A nanobody against a DUF3598 domain-containing protein

The starting design was a 123-residue nanobody modelled against a DUF3598 domain-containing protein from Synechococcales, with CDR3 lying along a target strand and the framework facing a target helix. All structures and binding effects described here were computed, and none was measured.

Target sequence, possibly a single domain: MTQAFSASSVRADWSPSPEPKQWQQLRQSLLPGDSWRFVDATSTDQLEAGEYIRRPRTVGDSVELDAGLILKKADQPEWSVRVVPMRAVCPEDRLERKDANGGWTPYPGRAVTAVRVRWICSL

Starting nanobody sequence: QVQLQESGGGLVQAGGSLRLSCTASGRTSGIRAMGWFRQAPGKEREFVATVIWSGGSADYADSVKGRFTISRDNAKNTVYLQMNSLKPEDTAVYYCAALLRDPDDPYLYRLYWGQGTQVTVSS

Co-folded model of the target and the binder:
């Protein structure tokens, strides 16, 4: 890969794209209330998904927030929503989610998770 | 499981007013929000208005702001849509929708629908 030859290549910081209009209507209905900020949307054969966050707040070295996930699975007739308390562990570029007992459980994430955490931690 | 019953649709002249009601019955614990969508022939169902069940904060589609008002009566499990200054473009089937928390998953919400009520605005 030609990018592998650049030992000093600069990576631009990632930030969310503007909320698409079709997602704005879904957010208004499925994540009612103010302060929801669009992060990303994904469309595959199995799933339509929109990702939102709200109310980021710094607590020690972390940023606590709510994640709002608008979902429609291919085998389900209706939209659903998850609202999950999460925190970005800024020194480690990783996410945790709150479990049913009120503790923090590691969120293994994907290759892009570290980039998302850096963005959350810059807010 | 939850059942939504709309009423108040009908035929009205342009410039007129109409008030829709929707009552939730059956499993009604965990209502997060109730609202209204509409679907004109040959078009996708679109968001009209929503009200958060706790606190009563409301949101509206741009096309109805200033003309429509959503309100709720928590004691009666009922949401209302007051539609003023009606236009022929408001002609549609209006659907009540309720966003309820899943009884087994504290972070999951699902959207439930009524059967719809026809609103026809003549010119």
């Amino acid at each position: 890969m030609t990018q592998a030859f650049s030992a000093s290549s600069v990576r631009a910081d990632w930030s969310p794209s503007p909320e698409p209009k079709q997602w704005q209507q879904l957010r208004q209905s499925l994540l009612p209330g103010d302060s929801w900020r669009f992060v990303d949307a994904t469309s595959t054969d199995q799933l339509e998904a929109g990702e939102y966050i709200r109310r980021p707040r710094t607590v020690g070295d972390s940023v606590e927030l709510d994640a709002g996930l608008i979902l429609k699975k291919a085998d389900q007739p209706e939209w659903s929503v998850r609202v999950v308390p999460m925190r970005a562990v800024c020194p480690e570029d990783r996410l945790e989610r709150k479990d049913a007992n009120g503790g923090w459980t590691p969120y293994p994430g994907r290759a892009v998770t570290a980039v998302r955490v850096r963005w959350i931690c810059s807010l | 499981q939850v059942q939504l019953q709309e009423s108040g649709g009908g035929l009205v002249q342009a410039g007129g007013s109409l008030r829709l009601s929707c009552t939730a019955s059956g499993r009604t614990s965990g209502i997060r929000a109730m609202g209204w969508f509409r679907q004109a022939p040959g078009k996708e169902r679109e968001f009209v208005a929503t009200v958060i069940w706790s606190g009563g904060s409301a949101d509206y589609a741009d096309s109805v702001k200033g003309r429509f008002t959503i309100s709720r009566d928590n004691a009666k499990n009922t949401v209302y849509l007051q539609m003023n200054s009606l236009k022929p473009e408001d002609t549609a089937v209006y659907y009540c929708a309720a966003l309820l928390r899943d009884p087994d998953d504290p972070y999951l919400y699902r959207l439930y629908w009524g059967q719809g009520t026809q609103v026809t605005v003549s010119s």

Numbering is sequential along each chain and follows no antibody scheme. In CDR3, Tyr107 and Tyr109 formed backbone hydrogen bonds with target Val83 and Val81, while Asp105 made a salt bridge with target Arg82. Target Leu30, in the helix, was covered by nanobody Leu99 and Leu111, and target Gln28 and Ser29 met framework Phe47 and Phe37. In the following target loop, Pro32 was surrounded by nanobody Arg32, Ala33, Ile52 and Leu99. Each trial was made on the incumbent, the best design so far, and compared with it.

The first trial, Y107W in CDR3, sent computed binding sharply down. Besides its strand pairing, the tyrosine had rested against target Val83, Val84 and Pro85 and hydrogen-bonded to the backbone of target Lys98. With tryptophan, the model found no reliable pose. The larger ring system lacks a hydroxyl and probably could not reproduce that fit.

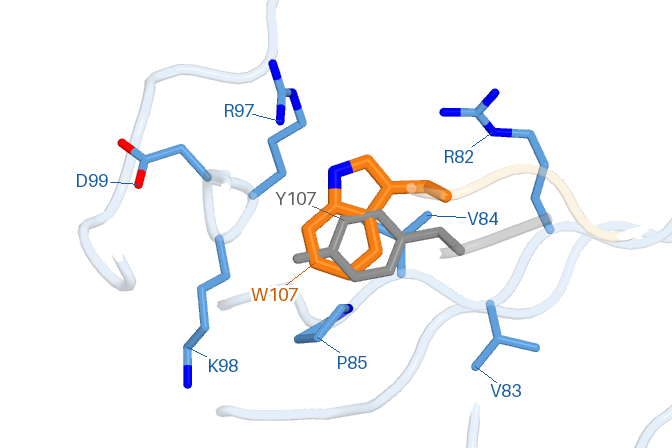
Y107W near target Val83, Val84, Pro85 and Lys98, with the old side chain gray, the new one orange and target residues blue. Here and below, any dashes link polar atoms that lie close in one sampled model; the text counts only contacts that most of the models share.

With L111F, also in CDR3, predicted affinity was far lower. Leucine had lain against target Leu30, whereas the phenylalanine variant could not be placed with confidence. Both side chains are hydrophobic, which suggests that shape mattered here as well as nonpolar character.

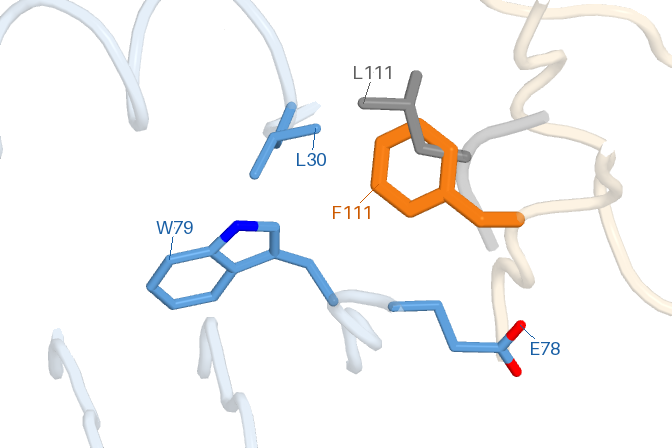
L111F beside target Leu30, Glu78 and Trp79.

The CDR3 mutation L108V scored below the incumbent. Leucine had only grazed target Ser80, Val81 and Arg82, while valine settled against Arg82. Although valine generally suits a strand, it was less favorable here, for reasons the contacts did not reveal.

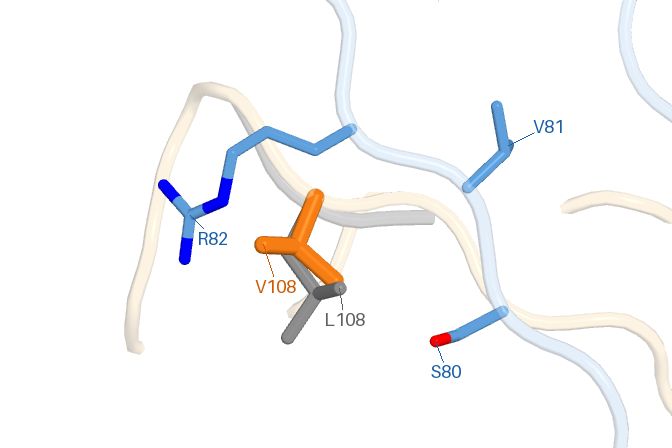
L108V alongside target Ser80, Val81 and Arg82.

Pairing D59Y in CDR2 with Y107Q made the design less likely to bind, by the model. Tyr59 exchanged the aspartate's hydrogen bond and packing with target Gln28 for contact with target Gly33. Gln107 kept the strand pairing and touched target Val84, but lost the tyrosine's other contacts. Nanobody Ala33 also left target Pro32. Either mutation could have contributed.

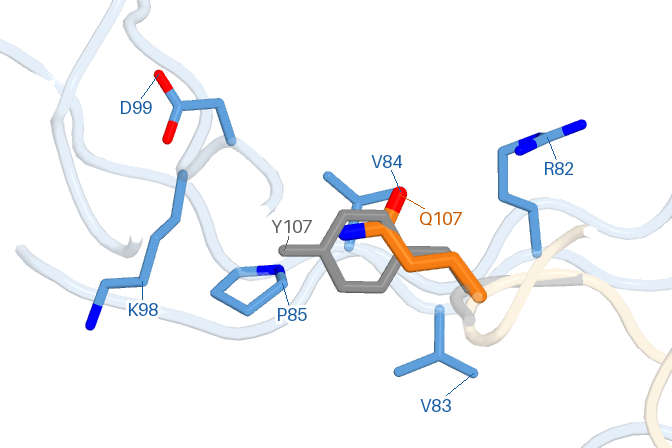
Y107Q near target Val83, Val84, Pro85 and Lys98.

P106Q in CDR3 raised computed binding, and this variant became the incumbent. Proline had made no lasting contact, and glutamine merely brushed target Asp99 and Ala100. Nanobody Arg32, Ala33 and Leu99 actually lost interactions with target Pro32, so the contacts offered little explanation. Removing proline's backbone constraint may have eased the loop just before the strand pairing.

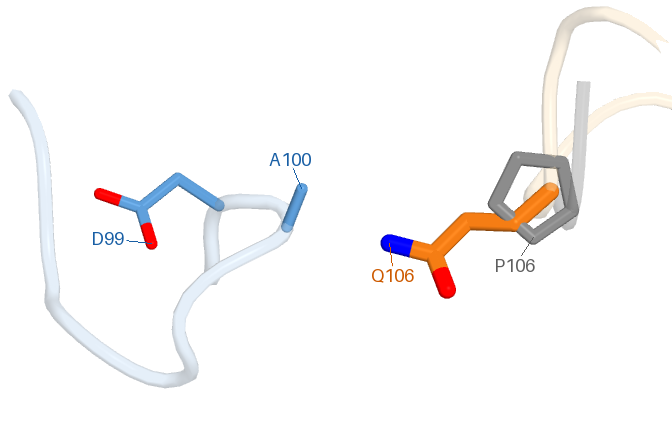
P106Q near target Asp99 and Ala100.

The next trial combined R32F in CDR1 with Y107W, and it scored far below the new incumbent. Nanobody Arg32 had been close to the similarly charged target Arg54, while Tyr107 had rested on target Val84, Pro85 and Lys98. No dependable pose emerged. The earlier tryptophan result cast suspicion on position 107 and left the effect of phenylalanine unknown.

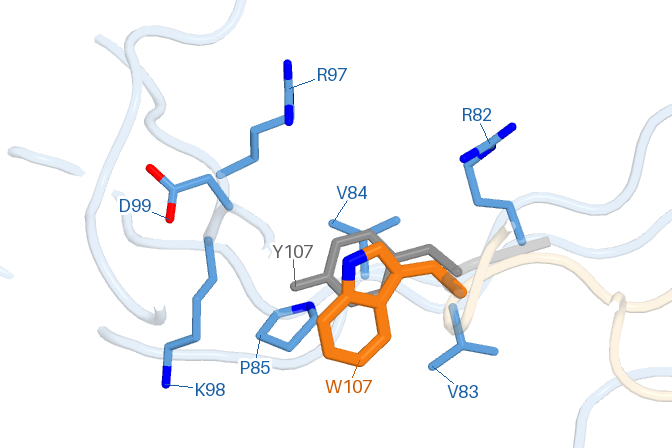
Y107W, from the pair with R32F, near target Val84, Pro85 and Lys98.

Y107W was then made alone on the incumbent carrying Gln106, and predicted affinity was much lower. The tyrosine's hydrogen bonds and packing again gave way to an uncertain placement. Tryptophan was therefore sufficient to produce a loss like the preceding one, and it was disfavored whether proline or glutamine came before it.

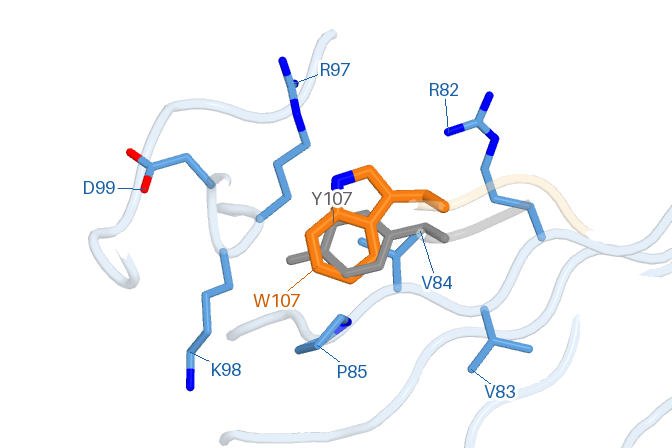
Y107W among target Val83, Val84, Pro85, Arg97 and Lys98.

For L99Q with Y107R, both in CDR3, computed binding went down steeply, and the model could not settle on a complex. Glutamine put a polar amide where leucine had covered target Leu30. Arginine replaced the ring on target Val84 and Pro85 with a positive charge near target Arg97 and Lys98. Both changes were plausible liabilities, but their effects could not be separated.

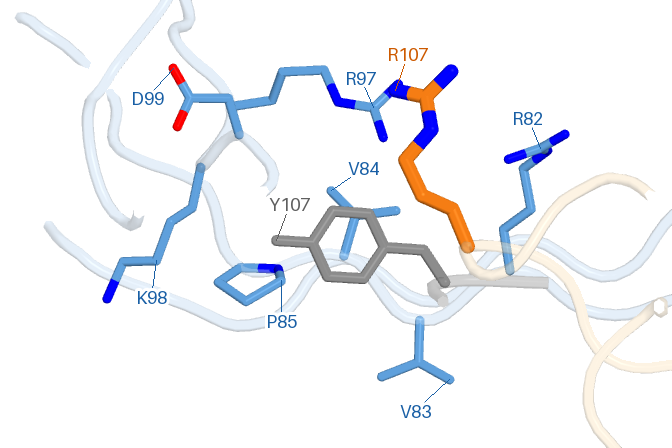
Y107R, laid onto the earlier design's pose, near target Val84, Pro85, Arg97 and Lys98.

A design carrying L108E and L111V was much less likely to bind, by the model. Glu108 formed a salt bridge with target Arg82, and nanobody Leu99 regained contact with target Pro32. The shorter Val111, however, scarcely reached target Leu30 and Trp79. Weaker cover of Leu30 may have been costly, though neither mutation was tested alone. A new salt bridge did not ensure a better prediction.

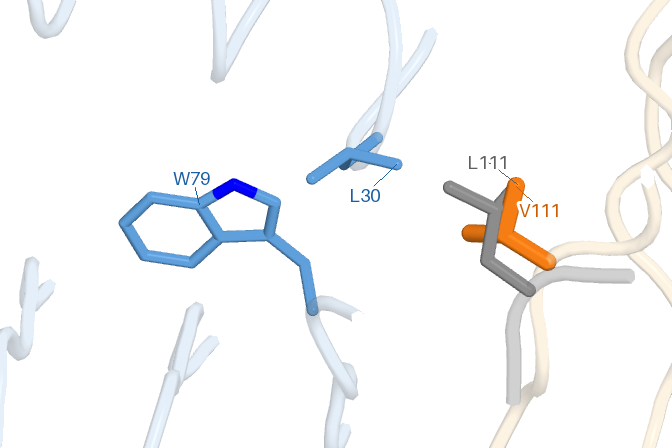
L111V beside target Leu30 and Trp79.

Predicted affinity was far lower when D105Y and Y107D were made together in CDR3, and the pose became unreliable. Exchanging these side chains removed the carboxylate that had paired with target Arg82, along with the ring that had covered target Val84 and Pro85. The loop kept its composition, so the placement of charge and ring evidently mattered.

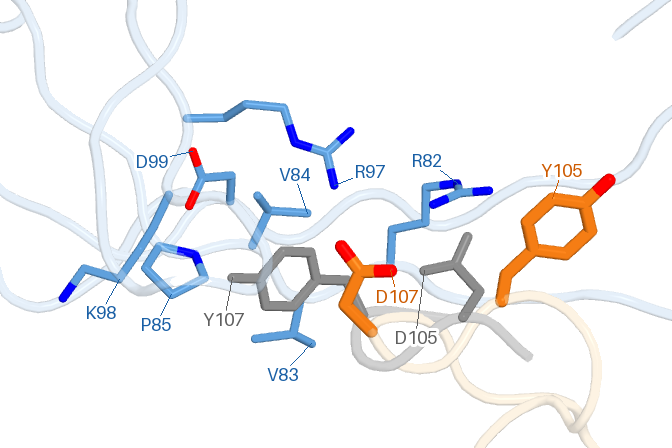
D105Y and Y107D, laid onto the earlier design's pose, near target Arg82, Val84, Pro85 and Lys98.

The single CDR3 mutation Y109R scored far below the incumbent. Tyrosine had paired with the backbone of target Val81 and leaned on target Val83, while arginine yielded no convincing complex. Arginine can make the same backbone bond in principle, so the likely difficulty was a flexible, charged side chain on a nonpolar surface.

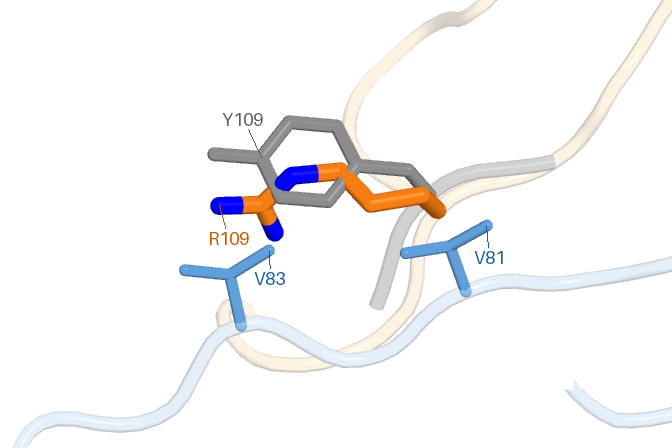
Y109R, laid onto the earlier design's pose, beside target Val81 and Val83.

Y107H together with L108M brought a large drop in computed binding. Met108 lay against target Arg82 as leucine had. His107 preserved the strand pairing and the contact with target Val84, but lost target Pro85 and Lys98, as though its smaller ring fell short. Nanobody Arg32 and Ala33 recovered contacts with target Pro32 without offsetting the loss, which could not be assigned to either mutation.

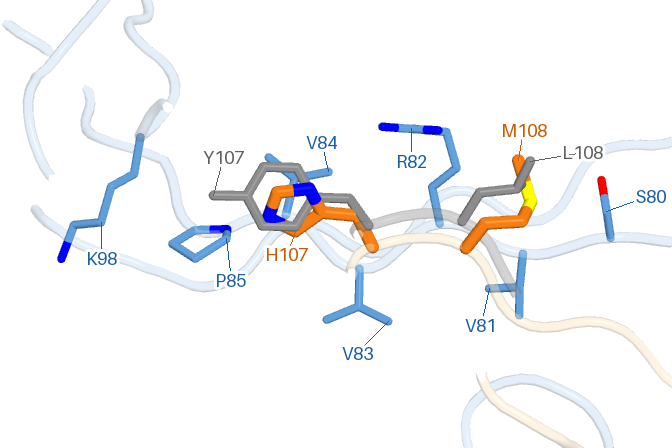
Y107H and L108M along target Arg82, Val83, Val84 and Pro85.

G55S in CDR2 left predicted affinity about the same, and the incumbent was retained. Neither glycine nor serine made persistent contact with the target, consistent with a position outside the interface. Elsewhere, nanobody Leu108 stopped resting on target Arg82, with no evident cost.

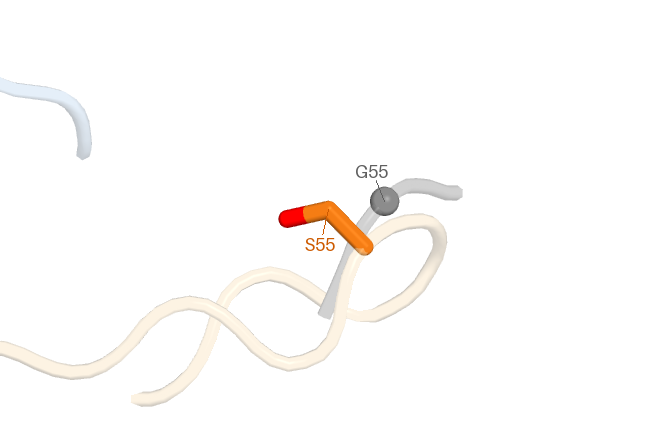
G55S, with no target residue close enough to be drawn.

When L108P was combined with L111Y, the design was far less likely to bind, by the model. The leucines had touched target Arg82 and Leu30, respectively, and the variant had no trustworthy pose. Proline might have distorted the backbone between the strand-pairing tyrosines, while Tyr111 introduced a ring where phenylalanine had already been disfavored. Either could account for the result.

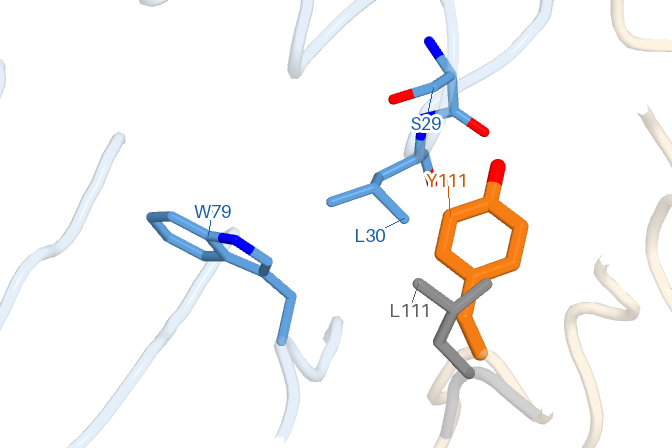
L111Y, laid onto the earlier design's pose, near target Ser29, Leu30 and Trp79.

Computed binding fell heavily with L108K alone. Lysine replaced a neutral side chain lying against target Arg82, and the complex could no longer be modelled confidently. Repulsion between positive charges was a plausible cause. Since neutral valine had also lowered the prediction, charge was probably only part of this position's preference.

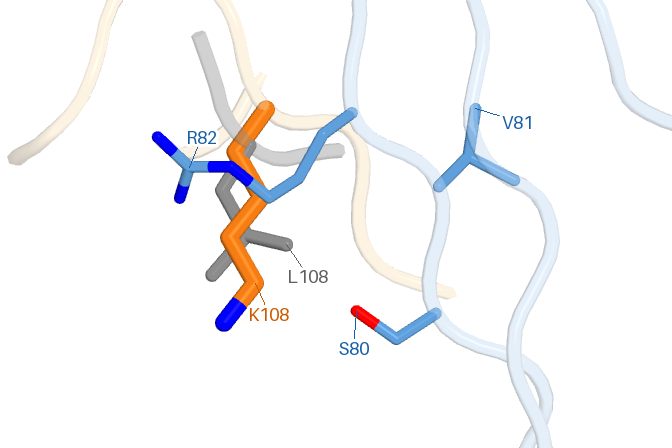
L108K alongside target Ser80, Val81 and Arg82.

In CDR2, I52K gave a much lower predicted affinity. Isoleucine had pressed against target Pro32, and lysine left the binding pose unresolved. A proline ring offers nonpolar surface and no partner for a charge, which probably made it a poor neighbor for lysine.

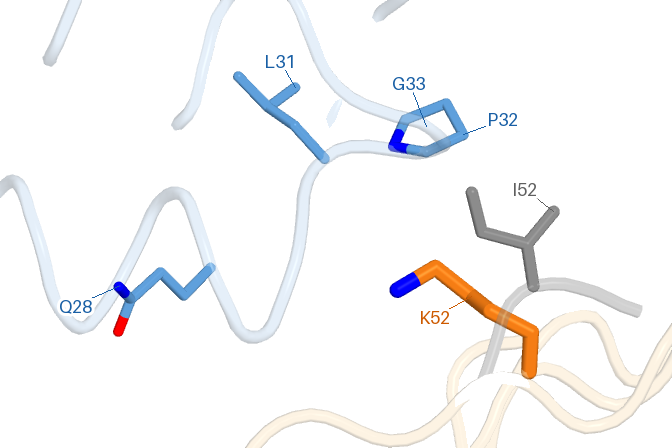
I52K near target Gln28, Leu31, Pro32 and Gly33.

At the same position, I52V scored above the incumbent and replaced it, with Gln106 carried forward. Valine maintained the contact with target Pro32. Nearby, nanobody Asp59 gave up its hydrogen bond to target Gln28, moved against Pro32 and bonded to the backbone of target Gly33. A slightly smaller nonpolar side chain may have let this loop sit closer to CDR2.

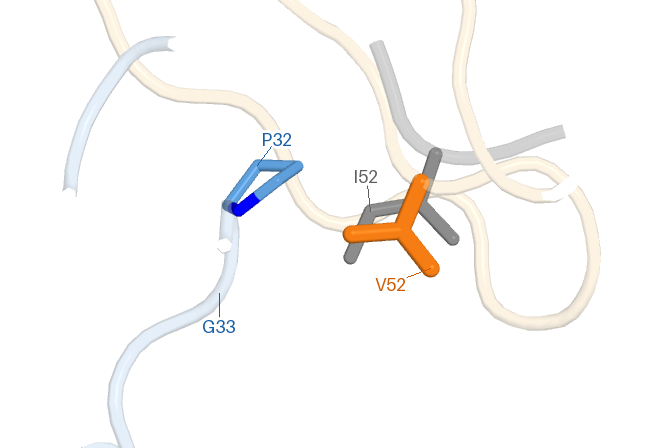
I52V beside target Pro32 and Gly33.

With R32F and D59E together, predicted affinity was higher, and both mutations were kept. Nanobody Arg32 had by then been touching target Val83 while still near target Arg54. Phenylalanine removed that like-charge pairing and lay against target Leu31 and Val83, although nanobody Tyr107 lost its side-chain contact with Val83. Glu59 retained the aspartate's contacts with target Gln28, Pro32 and Gly33. The visible changes centered on position 32, but the gain belonged to the pair.

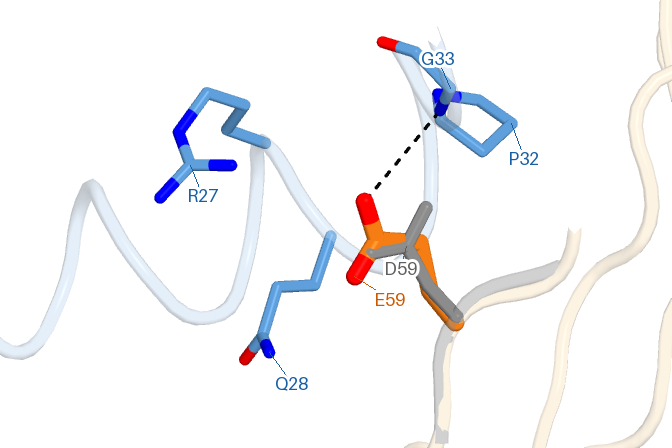
D59E near target Arg27, Gln28, Pro32 and Gly33.

This design, carrying R32F, I52V, D59E and P106Q, was the best overall. Its computed binding was far above that of the start, and its interface was predicted with confidence.

Final nanobody sequence: QVQLQESGGGLVQAGGSLRLSCTASGRTSGIFAMGWFRQAPGKEREFVATVVWSGGSAEYADSVKGRFTISRDNAKNTVYLQMNSLKPEDTAVYYCAALLRDPDDQYLYRLYWGQGTQVTVSS

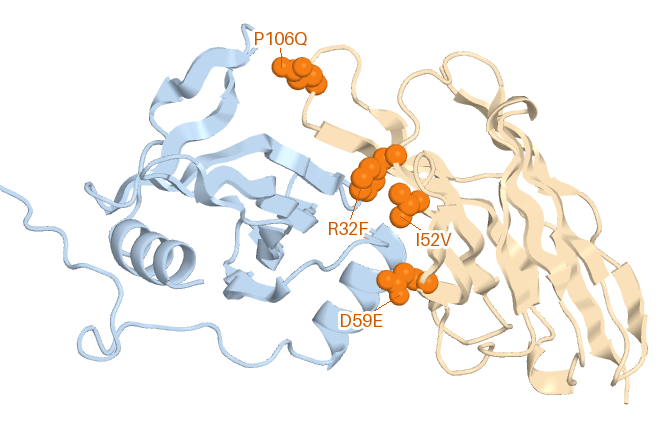
The whole final complex, with the target pale blue, the nanobody pale orange and side chains that differ from the start as orange spheres.

Against this target, the predictions favored a CDR3 that paired its backbone with target Val81 and Val83 through Tyr109 and Tyr107. Tyr107 also reached target Val84, Pro85, Arg97 and the Lys98 backbone, and every design replacing it scored lower, though only tryptophan was tested alone. Leucine was preferred at nanobody position 108, and glutamine over proline at 106. Nanobody Asp105 supplied a salt bridge to target Arg82, and Leu99 and Leu111 covered target Leu30, though Asp105 and Leu99 were changed only alongside other mutations. Framework Phe37, Phe47 and Trp113, which met target Ser29, Gln28 and Glu78, went untested.

Around target Leu31 to Gly33, the predictions favored compact, nonpolar valine at nanobody position 52 and, as a pair, phenylalanine at 32 with glutamate at 59. They argued against positive charge at nanobody positions 52, 108 and 109, tryptophan at 107 and an aromatic ring at 111. Overall, the model preferred closely fitted hydrophobic side chains around a preserved strand pairing, with acidic groups placed where the target offered a charge or a backbone hydrogen bond.